Editing a nanobody against CbiG

The target was the cobalamin biosynthesis protein CbiG from Lutibaculum baratangense.

Target sequence: MTPMPEDRLIVAAGFGMRREVGTSELVALFNSALAQSGLERDAISCFATLTDRTALPAFRAAVIHFGAATRIVTRGEMARVKHRIVTHSPEVERLYGVGSVAEAVALIAAGSDSQILLPRIVSPAATCALAAPPA

Starting nanobody, numbered sequentially along the chain: EVQLVESGGGTVQPGGSLRLSCEVSGTGVRIIRYGWDRQAPGKQRELVATINPLGYTKYADSVKGRFAISRDKDKNTVYLEMNNLKPEDTAVYYCDVRFFDLDTGEPFNSWGQGTQVTVSS

Predicted structure:
């Protein structure tokens, strides 16, 4: 049993995805994020992505595979966290107004004072980042 | 740039205890995780324990139940409490910390010079 609900902190995994992404790629990418950050699956409160990516078969399968809660993030919400993003892709900035979609959606999902815990990591068709409130 | 200052090594008898410390400082970076590695003569360097800023810990099977990693976030210091030490724990122990650059997101590792732990009769 966890101690006092300071563990109500939201640790979020944020995903950017191309439409052709596969389930095994997302599973491997998230497991890599856990390994690089020294976390286990049970530390992650939710998976976050953009509104128009939530219905992708691969994302839905990955959510089921990990038993994850989801947080749907709008493009408008991403603007609120632009200053907290650490990875800056010029192409992503032009398309989405933020330097990294994965980081942006993780930050939104983790709360208003959240910060990057693991910067964007990359696979061929997807990105993942982790965010949490300051400890 | 990042600096790591290790201390606490020494020689003890089997069954003894030691506490290692690593004080971490740096500007323009954020810590992804803290860790302790060790390397015995003629062996590969191995991960002993990690702790992340959220307090999650992991241990090598060979030390589980005997070693405890912890940190003092106010001092940016990580500790390795080593109990019930065995001759096979003899090694140089390294503080190993993974960071990222706050401006670019670029991850990197840094480690200290190591501190010798010797367990002998």
């Amino acid at each position: 049993m966890t101690p006092m609900p300071e563990d109500r902190l939201i640790v979020a995994a944020g995903f950017g995805m191309r439409r052709e992404v596969g389930t095994s790629e997302l599973v491997a990418l998230f497991n890599s994020a856990l390994a690089q950050s020294g976390l286990e699956r049970d530390a992650i409160s939710c998976f976050a992505t953009l509104t128009d990516r939530t219905a992708l078969p691969a994302f839905r399968a990955a959510v089921i595979h990990f038993g994850a809660a989801t947080r749907i993030v709008t493009r408008g919400e991403m603007a609120r966290v632009k200053h907290r993003i650490v990875t800056h892709s010029p192409e992503v900035e032009r398309l989405y107004g933020v330097g990294s979609v994965a980081e942006a959606v993780a930050l939104i999902a983790a709360g208003s004072d959240s910060q990057i815990l693991l910067p964007r990591i990359v696979s061929p068709a997807a990105t993942c980042a982790l965010a949490a409130p300051p400890a | 740039e990042v600096q790591l200052v290790e201390s606490g090594g020494g020689t003890v008898q089997p069954g003894g205890s030691l506490r290692l410390s690593c004080e971490v400082s740096g500007t323009g970076v954020r810590i992804i995780r803290y860790g302790w590695d060790r390397q015995a003569p003629g062996k590969q360097r191995e991960l002993v324990a990690t702790i992340n800023p959220l307090g999650y810990t992991k241990y090598a099977d060979s030390v589980k139940g005997r070693f405890a990693i912890s940190r003092d976030k106010d001092k940016n210091t990580v500790y390795l409490e080593m109990n019930n030490l065995k001759p096979e724990d003899t090694a140089v122990y390294y503080c190993d910390v993974r960071f990222f650059d706050l401006d670019t997101g670029e991850p990197f590792n840094s480690w200290g010079q190591g501190t010798q732990v010797t367990v002998s009769s």

All structures and binding outcomes here were computed, and none was checked by experiment.

The first variant carried R30Y in CDR1, and its predicted affinity was far lower than that of the start. Arg30 had rested against target Gln115 and hydrogen-bonded to the Ile116 backbone. Tyrosine kept that bond and met target Val86, Ile116 and Pro119, but the binder shifted. Despite new contacts elsewhere, its Ile32 and Asn52 lost their hold on target Ser37, suggesting that accommodating the ring disturbed the wider fit.

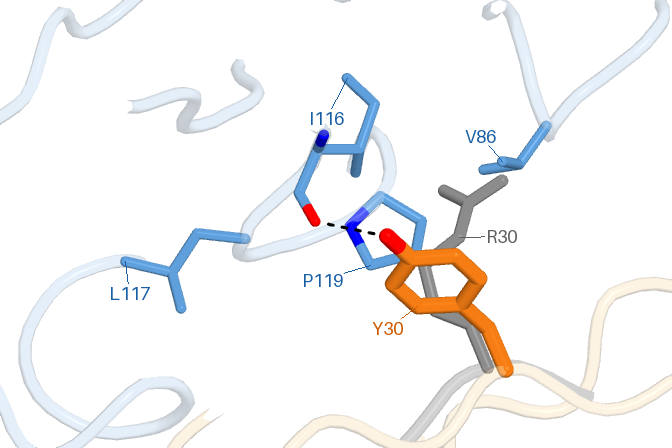
R30Y near target Val86, Ile116 and Pro119, with the old binder laid onto the new pose, the old side chain gray, the new one orange and target residues blue. Dashes in these pictures mark polar contacts in a single prediction; a bond that most other predictions lack is treated as absent in the text.

With R30I+R33L, also made from the start, predicted affinity increased. The arginines' hydrogen bonds to the target backbone at Ile116 and Ala35 disappeared, as Ile30 settled against target Val86 and Leu33 against Gly38. Binder Ile32, Pro53 and Leu102 also gained contacts with target Pro119, Leu117 and Val86, respectively. Aliphatic side chains seemed to suit this largely nonpolar surface, though neither edit could be credited alone. This variant became the running best.

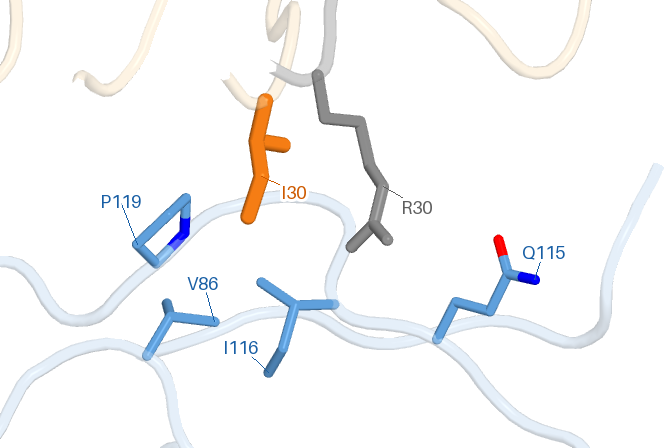
R30I beside target Val86, Gln115, Ile116 and Pro119.

N52L+L54Y, in CDR2, gave a much poorer predicted binder. Asn52 had hydrogen-bonded to the backbone of target Ser37, while Leu54 lay against target Leu117 and Ala132. The variant could not be placed reliably, so its contacts were unknown. A leucine side chain cannot form that bond, and tyrosine may have been too bulky, but both explanations were inferences.

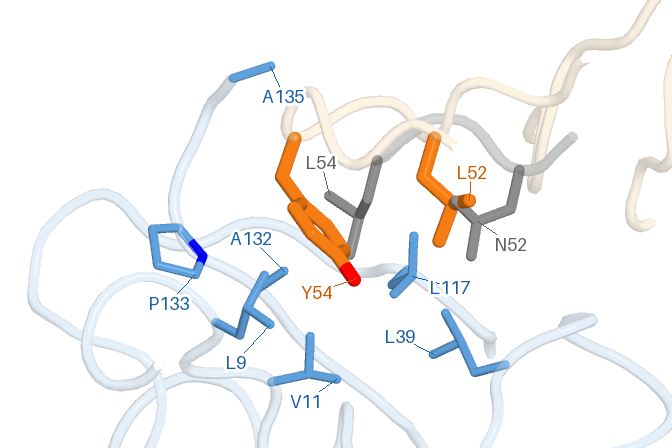
N52L+L54Y with target Val11, Leu39, Leu117 and Ala132.

Y59D left predicted affinity about the same, and the edit was not kept. Neither tyrosine nor aspartate at this CDR2 position made lasting contact with the target, which probably explained why so large a chemical change mattered so little.

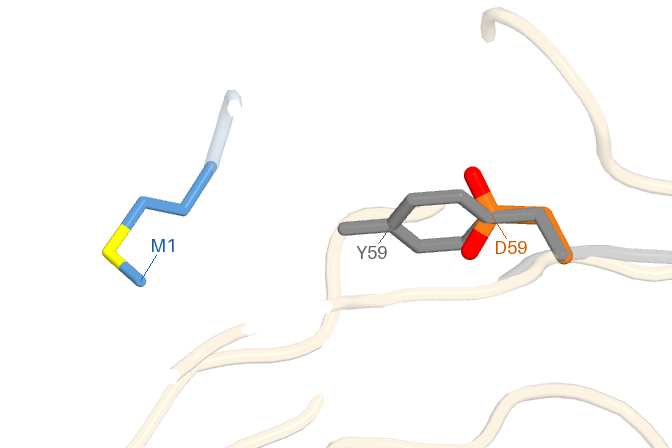
Y59D shown with target Met1.

Predicted affinity decreased sharply with L33N+R98K. Leu33 had sat against target Gly38, whereas asparagine only grazed Ser37 and Gly38. In CDR3, Arg98 had hydrogen-bonded to target Gln36, which the shorter lysine scarcely reached. Binder Lys58 also lost its bond to the backbone of target Leu39. Both edits appeared to loosen the same stretch of the interface.

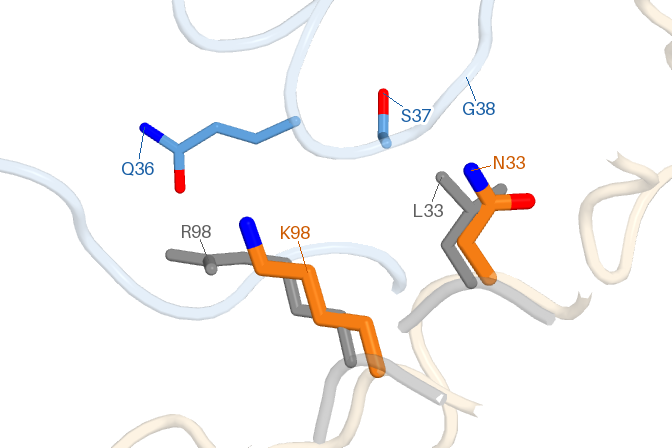
L33N+R98K beside target Gln36, Ser37 and Gly38.

The I32A+L33P variant was a far poorer predicted binder, with no dependable placement on the target. Ile32 had covered target Leu118 and Pro119, and Leu33 had covered Gly38. Alanine offers much less nonpolar surface, while proline restricts the backbone and might have reshaped CDR1. Either edit could have been responsible.

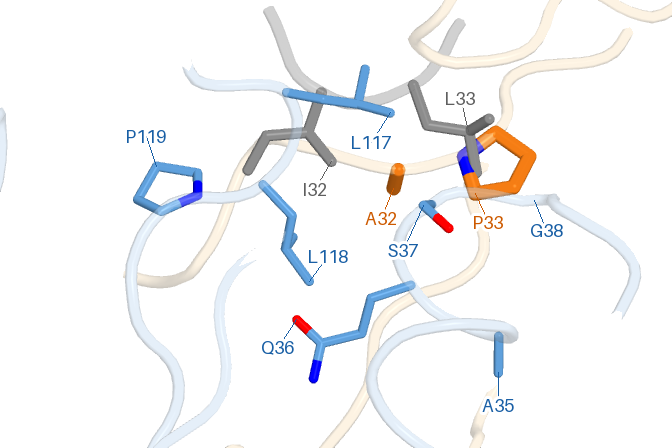
I32A+L33P with target Ser37, Gly38, Leu118 and Pro119.

For D103S+G105Q, in CDR3, predicted affinity was higher. Position 103 had no persistent target contact before or after. Gly105 had none in the running best either, but glutamine lay against target His88 and hydrogen-bonded to its backbone. A long side chain ending in an amide is well suited to reaching a loop's backbone, making this the more visible explanation, although removing the charge of Asp103 may also have helped. Both edits were carried forward.

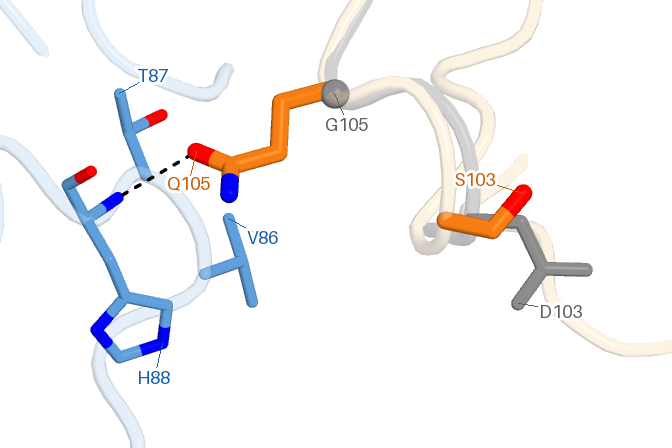
D103S+G105Q near target Val86, Thr87 and His88.

I30E+F100H lowered predicted affinity greatly. Binder Ile30 and Phe100 had both leaned on target Val86. Glutamate found no stable partner, histidine kept only the contact with target Pro119, and binder Leu102 also came away from Val86. The more polar pair apparently dismantled a hydrophobic cluster around that valine.

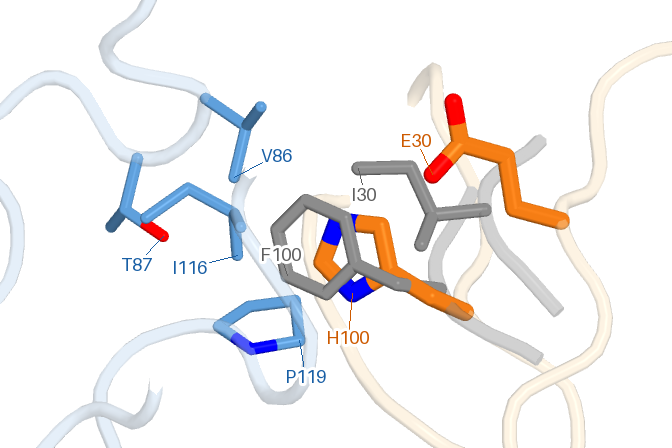
I30E+F100H with target Val86, Thr87, Ile116 and Pro119.

When L33N was made alone, predicted affinity decreased. Leucine's close contact with target Gly38 gave way to glancing contacts with Gln36, Ser37 and Gly38. Since the side chains are similar in size, this single edit suggested that leucine's nonpolar character mattered. The loss was milder than with L33N+R98K, hinting that Arg98 contributed too, although the running best had changed in between.

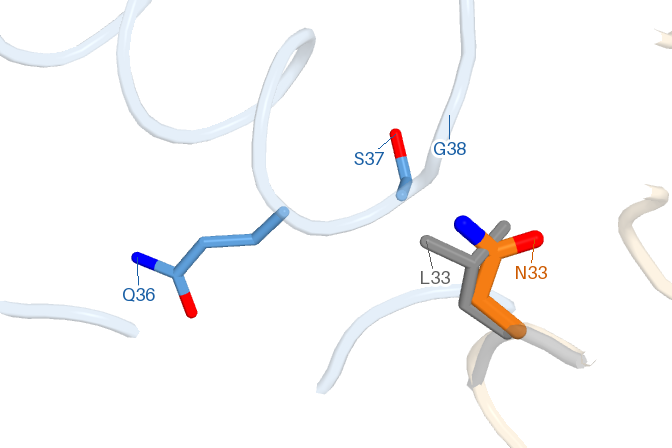
L33N beside target Gln36, Ser37 and Gly38.

P107H, in CDR3, produced a better predicted binder. Proline had made no consistent contact, whereas histidine hydrogen-bonded to the backbone of target Pro119 and Arg120 and rested against Pro119 and Ile121. Its ring offers both a flat face and hydrogen-bonding nitrogens, which plausibly suited a site where accessible backbone lay beside nonpolar side chains. Binder Ile32 and Leu33 also gained contact with target Ser37, and binder Arg98 nestled against Gln36. The edit joined the running best.

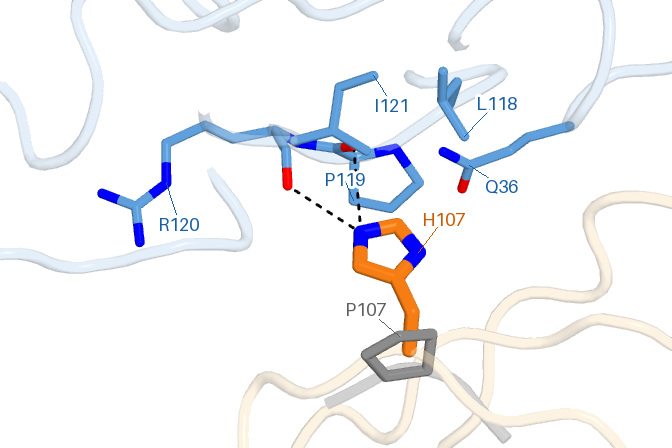
P107H with target Leu118, Pro119, Arg120 and Ile121.

With I32Q+F100W, predicted affinity was much lower. Gln32 still met target Leu118 and Pro119 but lost Ser37. Trp100 retained target Val86 and Pro119 and added Thr87, while binder Gln105 lost Thr87 and binder Leu33 lost Ser37. A polar amide may have been costly against nonpolar residues, or the larger ring may have crowded its neighbors; the variant did not separate these possibilities.

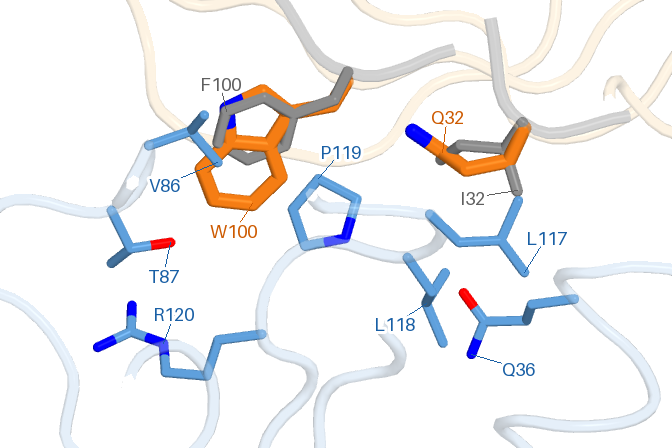
I32Q+F100W near target Val86, Thr87, Leu118 and Pro119.

L33R+P53L decreased predicted affinity. The restored Arg33 regained its hydrogen bond to the backbone of target Ala35 but gave up leucine's contacts with Ser37 and Gly38. In CDR2, Pro53 had fitted against target Leu117, which the new leucine only brushed. The recovered bond seemingly did not make up for the looser fit at these sites.

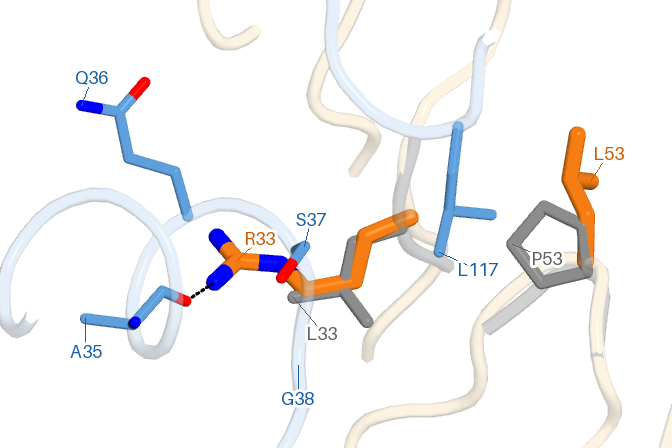
L33R+P53L with target Ala35, Ser37, Gly38 and Leu117.

The F100R variant was a poorer predicted binder. Arginine stayed against target Pro119 and hydrogen-bonded to Thr87 and the Arg120 backbone, but lacked phenylalanine's contact with Val86. Meanwhile, binder His107 lost its bonds to the target backbone and its contact with Ile121. Arginine may have competed with His107 for the same stretch of backbone, so that new hydrogen bonds came at the expense of existing ones.

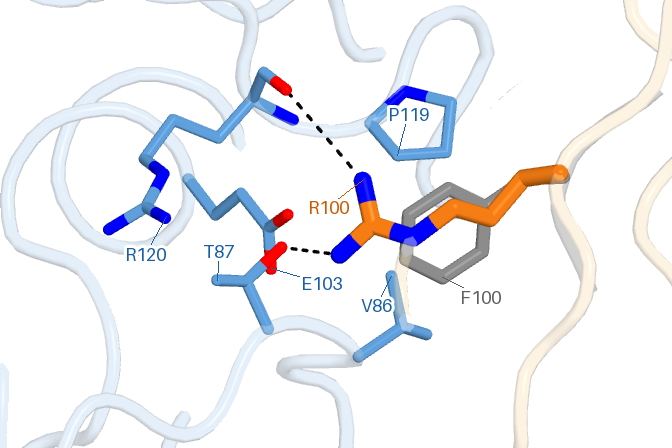
F100R beside target Val86, Thr87, Pro119 and Arg120.

Predicted affinity was lower after H107I. Histidine's bonds to the backbone of target Pro119 and Arg120 vanished, and isoleucine merely skimmed Gln36, Leu118 and Ile121. Binder Leu33 also lost target Ser37. Together with the earlier proline, this suggested that a nonpolar side chain was not enough at position 107.

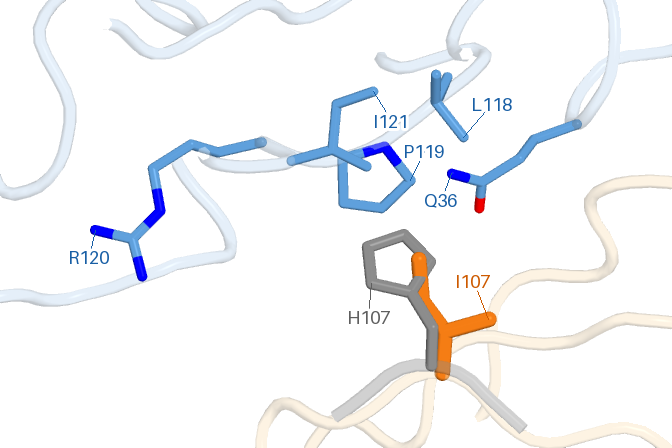
H107I with target Gln36, Pro119, Arg120 and Ile121.

L54I made no appreciable difference to predicted affinity and was not kept. Both isomers lay against target Leu117 and Ala132, with isoleucine exchanging target Leu9 for Ala135. This hydrophobic patch appeared to tolerate a change in branching when size and chemistry were preserved.

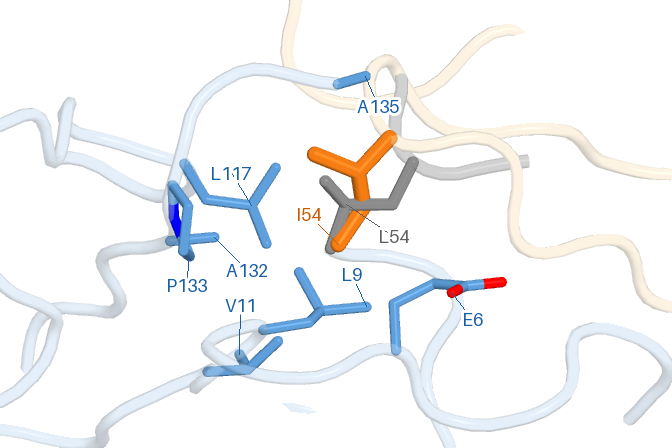
L54I among target Leu9, Leu117, Ala132 and Ala135.

The best design overall carried R30I+R33L+D103S+G105Q+P107H. Its predicted affinity was far higher than that of the start, and its interface was modelled with confidence.

Final sequence: EVQLVESGGGTVQPGGSLRLSCEVSGTGVIIILYGWDRQAPGKQRELVATINPLGYTKYADSVKGRFAISRDKDKNTVYLEMNNLKPEDTAVYYCDVRFFDLSTQEHFNSWGQGTQVTVSS

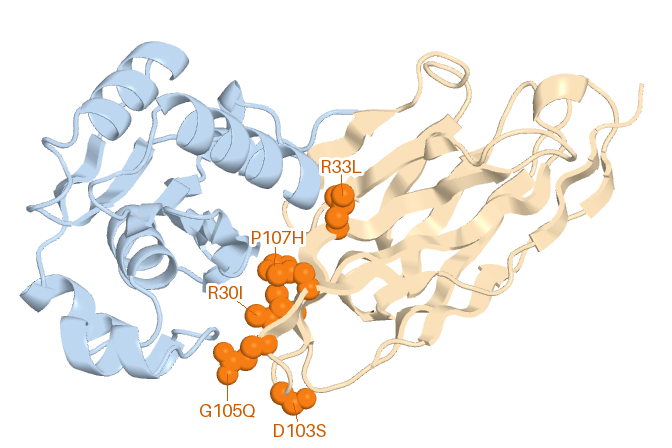
The whole final complex, with the target pale blue, the binder pale orange and side chains that differ from the start as orange spheres.

The predictions favored a binder with a nonpolar center: Ile30, Phe100 and Leu102 around target Val86, Ile32 on target Leu118 and Pro119, and Leu33 over target Ser37 and Gly38. Beside these, Pro53 and either leucine or isoleucine at position 54 covered target Leu117.

Around that center, they favored side chains able to hydrogen-bond, mostly to the target backbone. His107, bonding to target Pro119 and Arg120, had the clearest support. Evidence for Gln105 with target His88, Asn52 with target Ser37 and Arg98 with target Gln36 came only from paired edits. Binder Tyr56 against target Leu39 and Ala43, and binder Lys58 in a salt bridge with target Glu40, completed the interface but were never varied.

The predictions disfavored tyrosine at binder position 30, asparagine at 33, arginine at 100 and isoleucine at 107, as well as paired edits that made the center more polar, trimmed and stiffened CDR1, or put leucine at 52 with tyrosine at 54. Overall, they favored preserving the nonpolar contacts while giving unengaged CDR3 positions side chains that could reach the target backbone without displacing a neighbor.